The target was a bacterial ATP-dependent RNA helicase Ski2/MTR4 C-terminal domain-containing protein.

Target sequence: MENRTNVIPRTFDQVSSILEELGYVEGEKLSNKGVSLTRIYAESDLLLTEMIYQDLFAATSPADLVGLLSGLIFEGRGERSKIPRIPKSLENPVKACISAWSKLVYLEENVGLNPQREPNFDLAWSSYRWANGNSLHSILRETEIPVGDFVRNMRQIIDLLGQLISARSELATLAREAIKRIDRGVVAYSAVIA

Starting minibinder sequence: MSSEEFEKIVKEILEELKEEGVVESEEEKEELFELFRKYYGGEVDPLEVLERLKKYAERRKKIRKGVKGFEALLRKLRLFYLARQ

Predicted complex (target, then binder):
């Protein structure tokens, strides 16, 4: 009986097919889009890179960017809000993000890959308010997640913003300002002060 | 891409897989890192890397975690092959 399974070679081929279809690979070379994807190591790398190349970040403020990226990070604790609180400035970017996610899932399912997790914008309002300088106390009054979870999510957004800078230099000024806005207070000291 | 950029990206993906339990120890993480480093340097071909990844694919199925992280690693396998040329 063969010890080898075809699961790994098949998954590798399926991944390669997605990369070609979405324009990350052109023949035997990387496109510019493919180079950007190499720089993103988060599990939502494809969705983030699709958002980059669809210019979803081009007109966002630093606070809008934070709110939008929270959707890629936040996994939720249970039931997703039916009507998440979204800053008005984010309504169109959020719709575009969901559209990009839906297209990606369609392609993934067609080739037999696992679908990209649906973005969860339940933390978008809280993240946006944090990026605008609101106090942690005022945010936690409206947010049903533990403070530790909120802080962890903000630190994950900081990490993702660093990847965005590496992947697309045109976004670097926006992303650095976003980091500056959220890397403060308890978020800045969380790893040092337990 | 430079060897330093490659190494940073692979280390981060492997650390994520370790946090999810697909990679169970720092030693396993280091073994996989060296495998990918050799792969990028042309010392190992894609089939050997895929064979070495087999136990981790089985492990992620058992714990029902790390699926997207594992797919990300396979994406990087393909992308890095092309980038080293």
């Amino acid at each position: 009986m063969e010890n080898r399974t075809n699961v790994i070679p098949r998954t590798f081929d399926q991944v390669s097919s997605i990369l070609e279809e979405l324009g990350y690979v052109e023949g035997e070379k990387l496109s510019n889009k493919g180079v950007s994807l190499t720089r993103i190591y988060a599990e939502s790398d494809l969705l983030l890179t699709e958002m980059i190349y669809q210019d979803l970040f081009a007109a966002t403020s630093p606070a809008d960017l934070v709110g939008l990226l929270s959707g890629l990070i936040f996994e939720g604790r249970g039931e997703r809000s039916k009507i998440p609180r979204i800053p008005k400035s984010l309504e169109n970017p959020v719709k575009a993000c969901i559209s990009a996610w839906s297209k990606l899932v369609y392609l993934e399912e067609n080739v037999g890959l696992n679908p990209q997790r649906e973005p969860n914008f339940d933390l978008a309002w809280s993240s946006y308010r944090w990026a605008n300088g609101n106090s942690l106390h005022s945010i936690l009054r409206e947010t049903e997640i533990p403070v530790g979870d909120f802080v962890r999510n903000m630190r994950q957004i900081i990490d993702l913003l660093g990847q965005l800078i590496s992947a697309r230099s045109e976004l670097a000024t926006l992303a650095r300002e976003a980091i500056k806005r959220i890397d403060r207070g308890v978020v800045a000291y969380s790893a040092v002060i337990a | 891409m430079s060897s330093e950029e490659f190494e940073k990206i692979v280390k981060e993906i492997l650390e994520e897989l370790k946090e999810e339990g697909v990679v169970e120890s720092e030693e396993e993480k280091e073994e996989l890192f060296e495998l990918f480093r050799k792969y990028y340097g042309g010392e190992v071909d894609p089939l050997e890397v895929l064979e070495r990844l087999k136990k981790y694919a089985e492990r992620r199925k058992k714990i029902r975690k790390g699926v997207k992280g594992f797919e990300a690693l396979l994406r990087k396998l393909r992308l890095f092959y092309l980038a080293r040329q």

All structures and binding changes described here were predicted by computer, not measured in the laboratory.

## Trial 1

The predicted effect of E28Q/V44E/F70R on binding was positive, and this variant became the best design so far. Gln28 packed against the target's Ile8, where Glu28 had made no lasting contact. Arg70 lay against Ile8 as Phe70 had, while position 44 still had no steady partner. The whole binder also shifted: its Ile9 and Glu12 left the target's Tyr41, its Glu16 moved away from the like-charged Glu43, and its Glu31 gained hydrogen bonds to the backbone of Asn6 and Val7. The new pose may have mattered more than any single side chain.

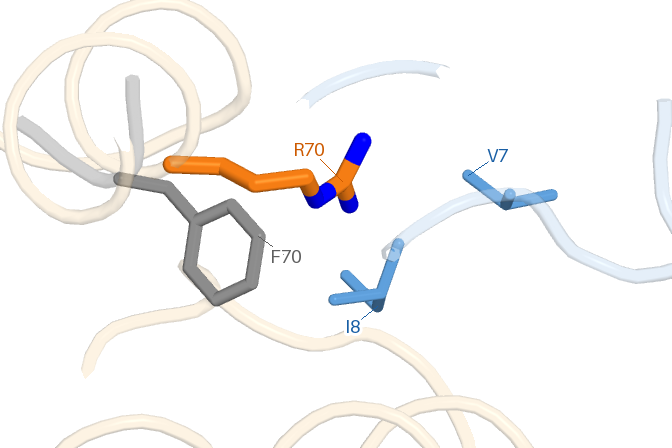
F70R is shown with the target's Val7 and Ile8, the old side chain in gray, the new one in orange and target residues in blue. The close-ups each come from a single predicted structure, whose polar contacts are dashed; only those that persist from model to model count as bonds in the text.

## Trial 2

With I63K/L77F, the binder was expected to bind more strongly, and both substitutions were kept. Loop residue 63 exchanged glancing contacts with the target's Tyr41, Ala42 and Glu43 for an equally faint one with Gln156. Phe77 packed against the target's Phe12, as Leu77 had, and the binder's Arg70 now also reached Val7. Pairing two aromatic rings plausibly improved the fit, though neither substitution was tested alone.

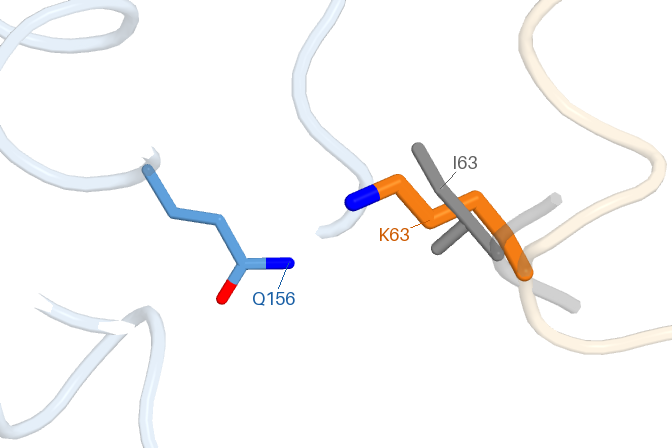
I63K is shown with the target's Gln156, the old binder superimposed on the new pose.

## Trial 3

Applied to the best design so far, K76L/F80S strongly disfavored predicted binding and was discarded. Lys76 had formed a salt bridge with the target's Asp45 and hydrogen bonds to the backbone of Leu37 and Ile40, while Phe80 had rested on Thr38. The variant had no reliable pose. Leucine cannot supply those polar bonds and serine offers little packing surface, so either loss could have been responsible.

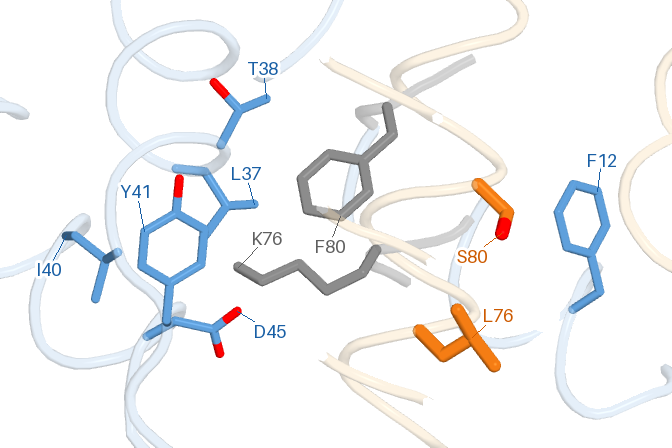
K76L/F80S is shown with the target's Phe12, Leu37, Thr38, Ile40, Tyr41 and Asp45.

## Trial 4

The binder was altered by L32F/R70K. Its modelled grip stayed about the same, and the pair was not adopted. Phe32 took over the contact of Leu32 with the target's Ile8, and Lys70 lay along Val7 and Ile8 as Arg70 had. Both substitutions preserved nonpolar surface next to these residues, which probably explained the tolerance.

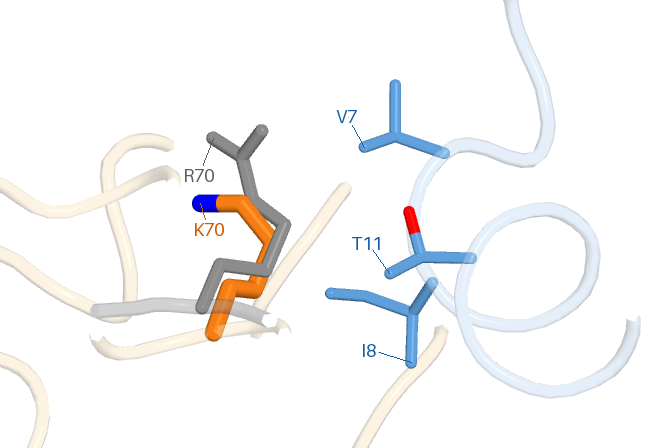
R70K is shown with the target's Val7, Ile8 and Thr11.

## Trial 5

The computed effect of F77Y was strongly negative, so Phe77 stayed. Its ring had packed against the target's Phe12, and with tyrosine the binder could no longer be placed with confidence. The only addition was a hydroxyl group. Since leucine and phenylalanine had both been accommodated, the site probably lacked either room or a hydrogen-bonding partner for a polar tip.

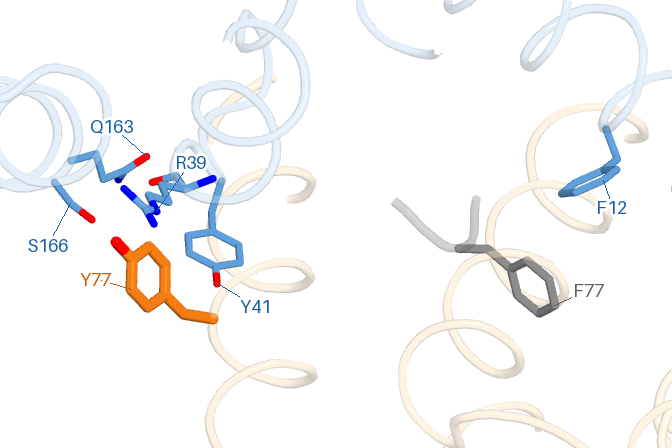
F77Y is shown with the target's Phe12, Arg39, Tyr41, Gln163 and Ser166, the variant overlaid on the earlier pose.

## Trial 6

With R70T, the binder was predicted to bind about as strongly, and arginine was retained. The short Thr70 only grazed the target's Ile8, whereas Arg70 had packed against both Val7 and Ile8. Neither that packing nor the positive charge appeared to contribute much.

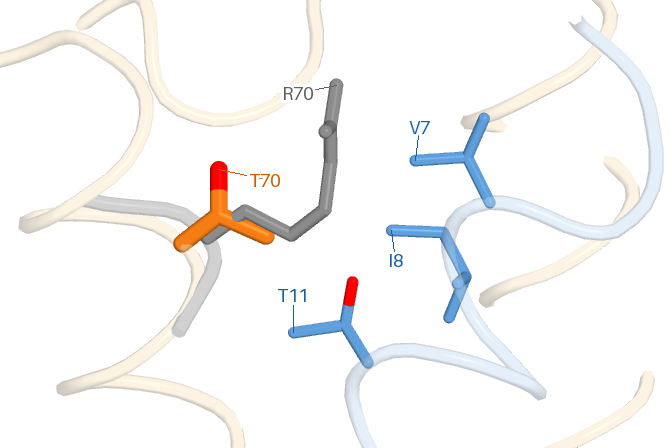
R70T is shown with the target's Val7, Ile8 and Thr11.

## Trial 7

E71N/R78W heavily disfavored binding in the prediction and was dropped. Glu71 had packed on the target's Leu113 and hydrogen-bonded to both the backbone and side chain of Asn114. Arg78 had lain against the target's Phe12 and Leu19 and formed a salt bridge with its Glu28. No dependable pose emerged. The shorter, neutral asparagine may have failed to hold Asn114, or the bulky tryptophan may have fitted poorly.

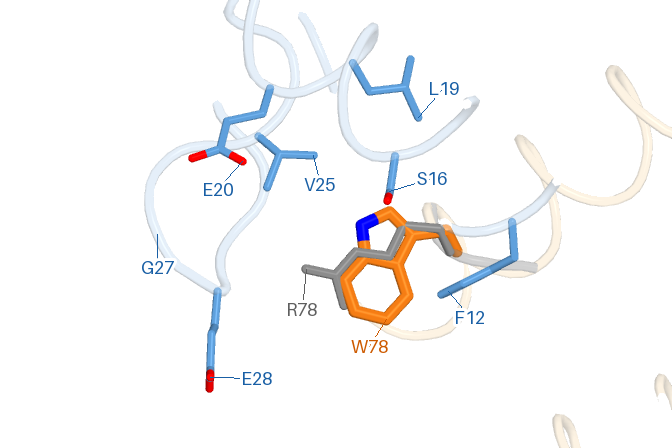
R78W is shown with target residues including Phe12, Ser16, Leu19 and Glu28.

## Trial 8

The substitutions L79F/A83Q greatly loosened the binder's predicted grip and were not kept. Leu79 had nestled against the target's Leu19 and Leu37, while Ala83 had just brushed Leu30. Both replacements were larger, so crowding at this leucine-rich surface was a reasonable explanation, but the variant's pose was too uncertain to show it.

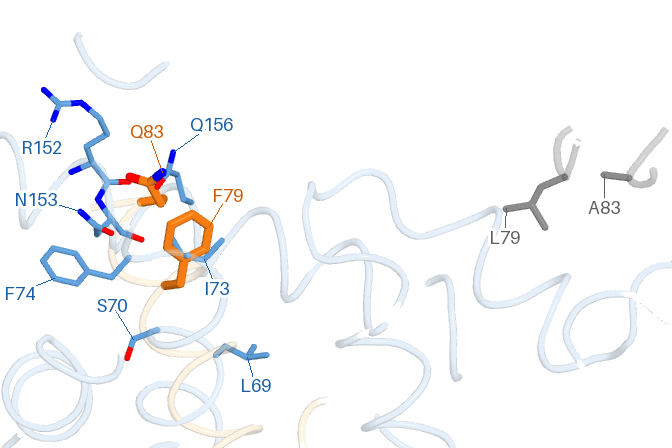
L79F/A83Q is shown with target residues including Ile73, Phe74, Arg152 and Gln156, the variant overlaid on the earlier pose.

## Trial 9

The modelled effect of E71D/R78S was sharply negative, and the best design so far stood. Again there was no trustworthy pose. Aspartate kept the charge of Glu71 but was one carbon shorter, perhaps too short to reach the target's Asn114. Serine could reproduce neither the packing of Arg78 on the target's Phe12 and Leu19 nor its salt bridge. The two effects could not be separated.

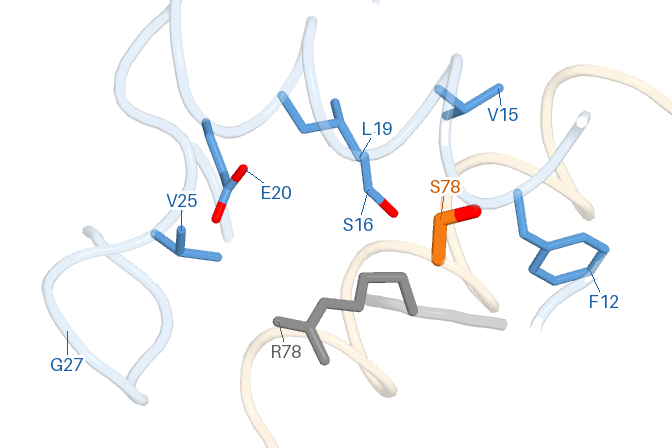
R78S is shown with target residues including Phe12, Val15, Ser16 and Leu19.

## Trial 10

Carrying E27S/R75P, the binder was expected to bind far less strongly, and the variant was rejected. Glu27 had merely touched the target's Thr5. Arg75 had done more, packing against Val15, Leu19 and Leu46 while forming a salt bridge with Asp45. Proline can do little of this and tends to break helices, making it the likelier cause, although no credible pose was available to check.

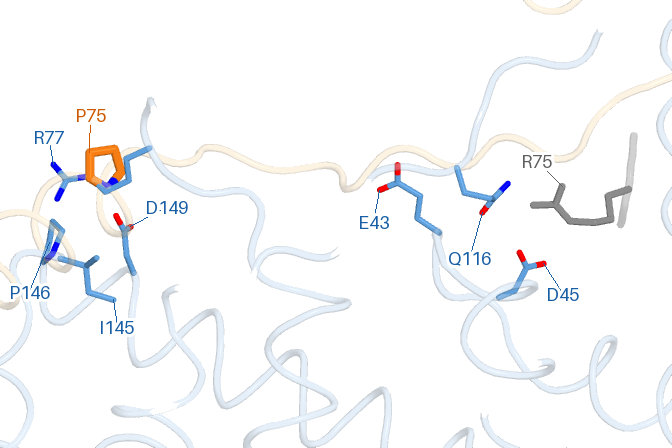
R75P is shown with target residues including Glu43, Asp45, Arg77 and Asp149, the variant overlaid on the earlier pose.

## Trial 11

Applied to the best design so far, E71I/R75A markedly disfavored computed binding and was set aside. The binder's placement was again uncertain. Isoleucine lacked the groups through which Glu71 had bonded to the target's Asn114, and alanine lacked the reach and charge that had tied Arg75 to Asp45. Because alanine suits helices well, lost side-chain interactions seemed a better explanation than a broken helix.

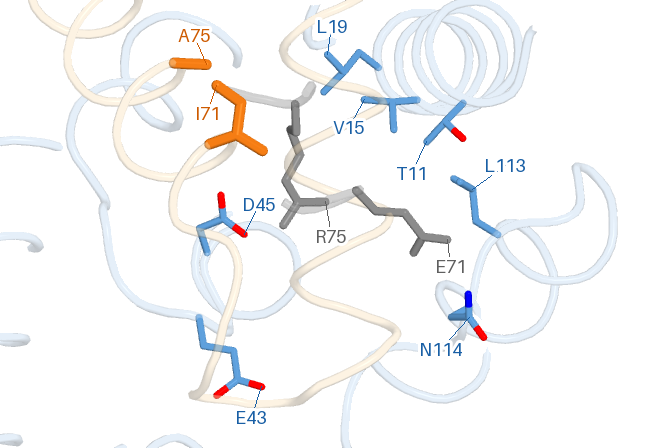
E71I/R75A is shown with target residues including Val15, Leu19, Asp45, Leu113 and Asn114, the variant overlaid on the earlier pose.

## Trial 12

The binder was altered by R78Y alone. Its predicted grip tightened, and the substitution was carried forward. Tyr78 kept the contact with the target's Phe12 and added Ser16 and Val25, while giving up Leu19 and the salt bridge to the target's Glu28. The binder's Leu74 also lost touch with Ile8. The salt bridge was thus dispensable, and a single flat ring apparently suited this partly nonpolar surface better than a flexible charged chain.

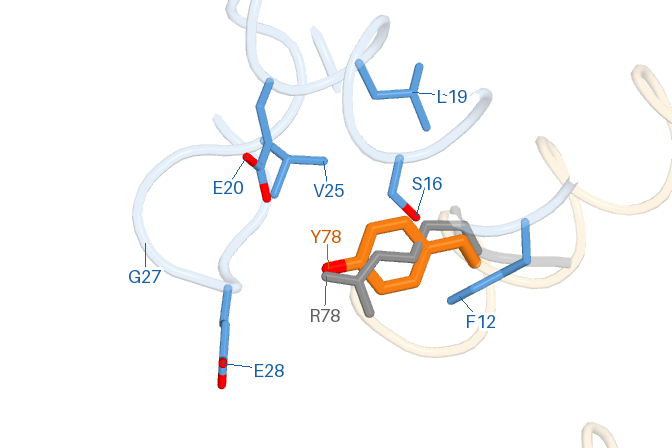
R78Y is shown with target residues including Phe12, Ser16, Leu19, Val25 and Glu28.

## Trial 13

The effect of Q28E/G42V on predicted binding was positive, making this the best design so far. The binder's restored Glu28 packed on the target's Val7 and Ile8 just as Gln28 had, and loop residue 42 had no lasting contact before or after. Elsewhere, the binder's Glu31 gained packing on Thr5 and its Arg64 on Glu43. Contacts at the substituted positions did not explain the improvement.

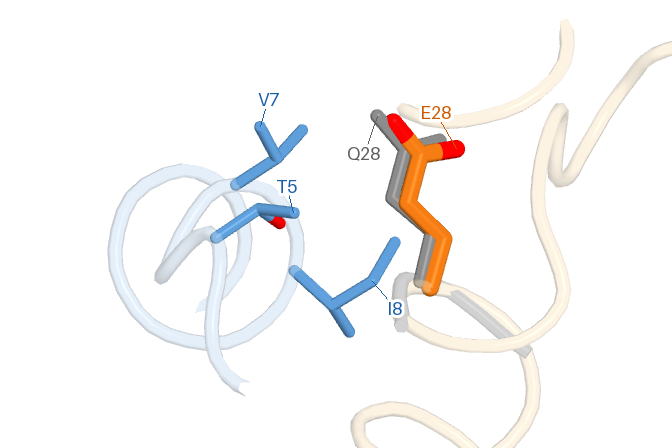
Q28E is shown with the target's Thr5, Val7 and Ile8.

## Trial 14

With E71Q/K76H, the binder was predicted to bind much less strongly, and neither substitution was kept. Gln71 preserved the packing on the target's Leu113 and Asn114 and the backbone hydrogen bond, but lost the bond to the Asn114 side chain. His76 touched Thr38, but gave up the bond to the Ile40 backbone and made only a hydrogen bond to Asp45 in place of the salt bridge. New contacts, including a hydrogen bond from the binder's Tyr78 to Glu20, did not compensate. The two charged side chains seemed to provide something their largely neutral replacements could not.

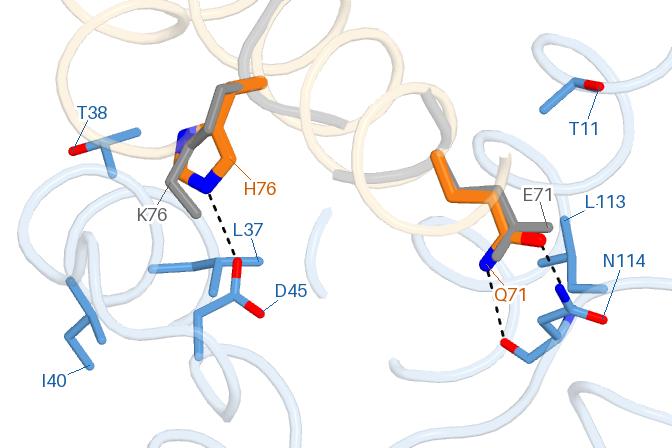
E71Q/K76H is shown with target residues including Thr38, Ile40, Asp45, Leu113 and Asn114.

## Trial 15

E31Q/R70V/Y78L strongly disfavored modelled binding and was discarded. Glu31 had hydrogen-bonded to the target's backbone from Thr5 through Ile8 and to the Thr5 side chain. Of these bonds, Gln31 kept only those to the backbone of Thr5 and Ile8. Val70 scarcely reached Ile8, where Arg70 had covered Val7, Ile8 and Thr11, while Leu78 still touched Phe12 and Ser16 as Tyr78 had. A carboxylate accepts hydrogen bonds from a run of backbone NH groups better than an amide does. With shortening at position 70 tolerated earlier, E31Q was the leading suspect, though losing the Tyr78 ring may have contributed.

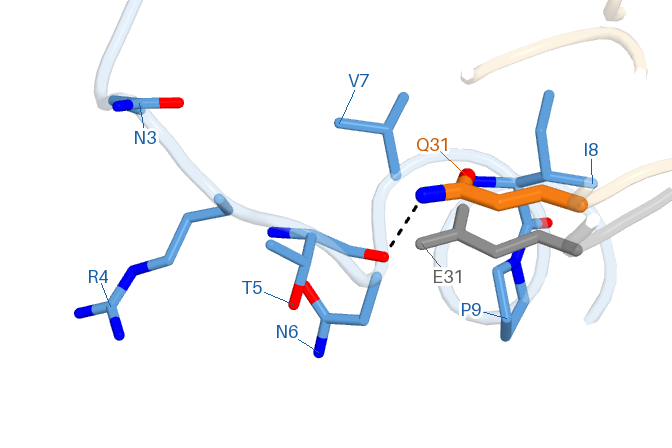
E31Q is shown with the target's residues Asn3 through Pro9.

## What the target wanted

The best design overall came from trial 13. It carried G42V/V44E/I63K/F70R/L77F/R78Y, had a confidently modelled interface, and was predicted to bind far better than the starting design.

Final sequence: MSSEEFEKIVKEILEELKEEGVVESEEEKEELFELFRKYYGVEEDPLEVLERLKKYAERRKKKRKGVKGREALLRKFYLFYLARQ

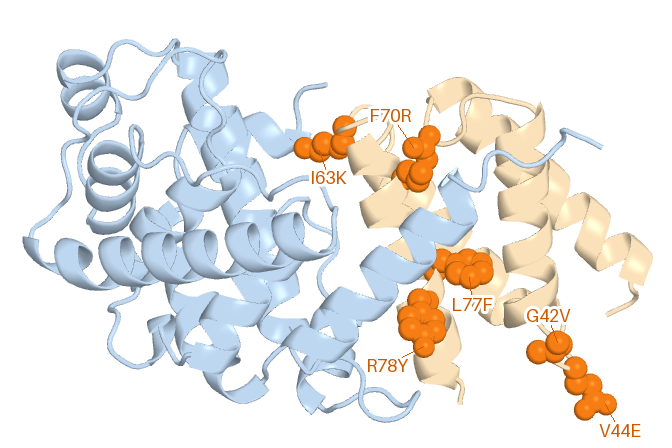
The final complex is shown with the target in pale blue, the binder in pale orange and side chains that differ from the start as orange spheres.

The predictions favored an interface carried mainly by the binder's fourth helix. The clearest preferences, each isolated by a single substitution, lay beside the target's Phe12: phenylalanine over tyrosine at binder position 77, and tyrosine over arginine at 78. Leu74 shared this patch, and Leu79 and Phe80 extended the packing to the target's Leu19, Leu37, Thr38 and Tyr41.

Around this packing, the predictions favored charged side chains with the right reach: Arg75 and Lys76 for the target's Asp45, Glu71 for Asn114, and Glu31, on the second helix, for the backbone from Thr5 to Ile8. Position 70 was more forgiving, accepting arginine, lysine or threonine.

Changes to avoid included a hydroxyl on the ring at 77, neutralizing or shortening the charged anchors, proline at 75, added bulk at 79 and 83, and serine at 80. All but the first were tried only in combination, so their individual predicted costs remained uncertain.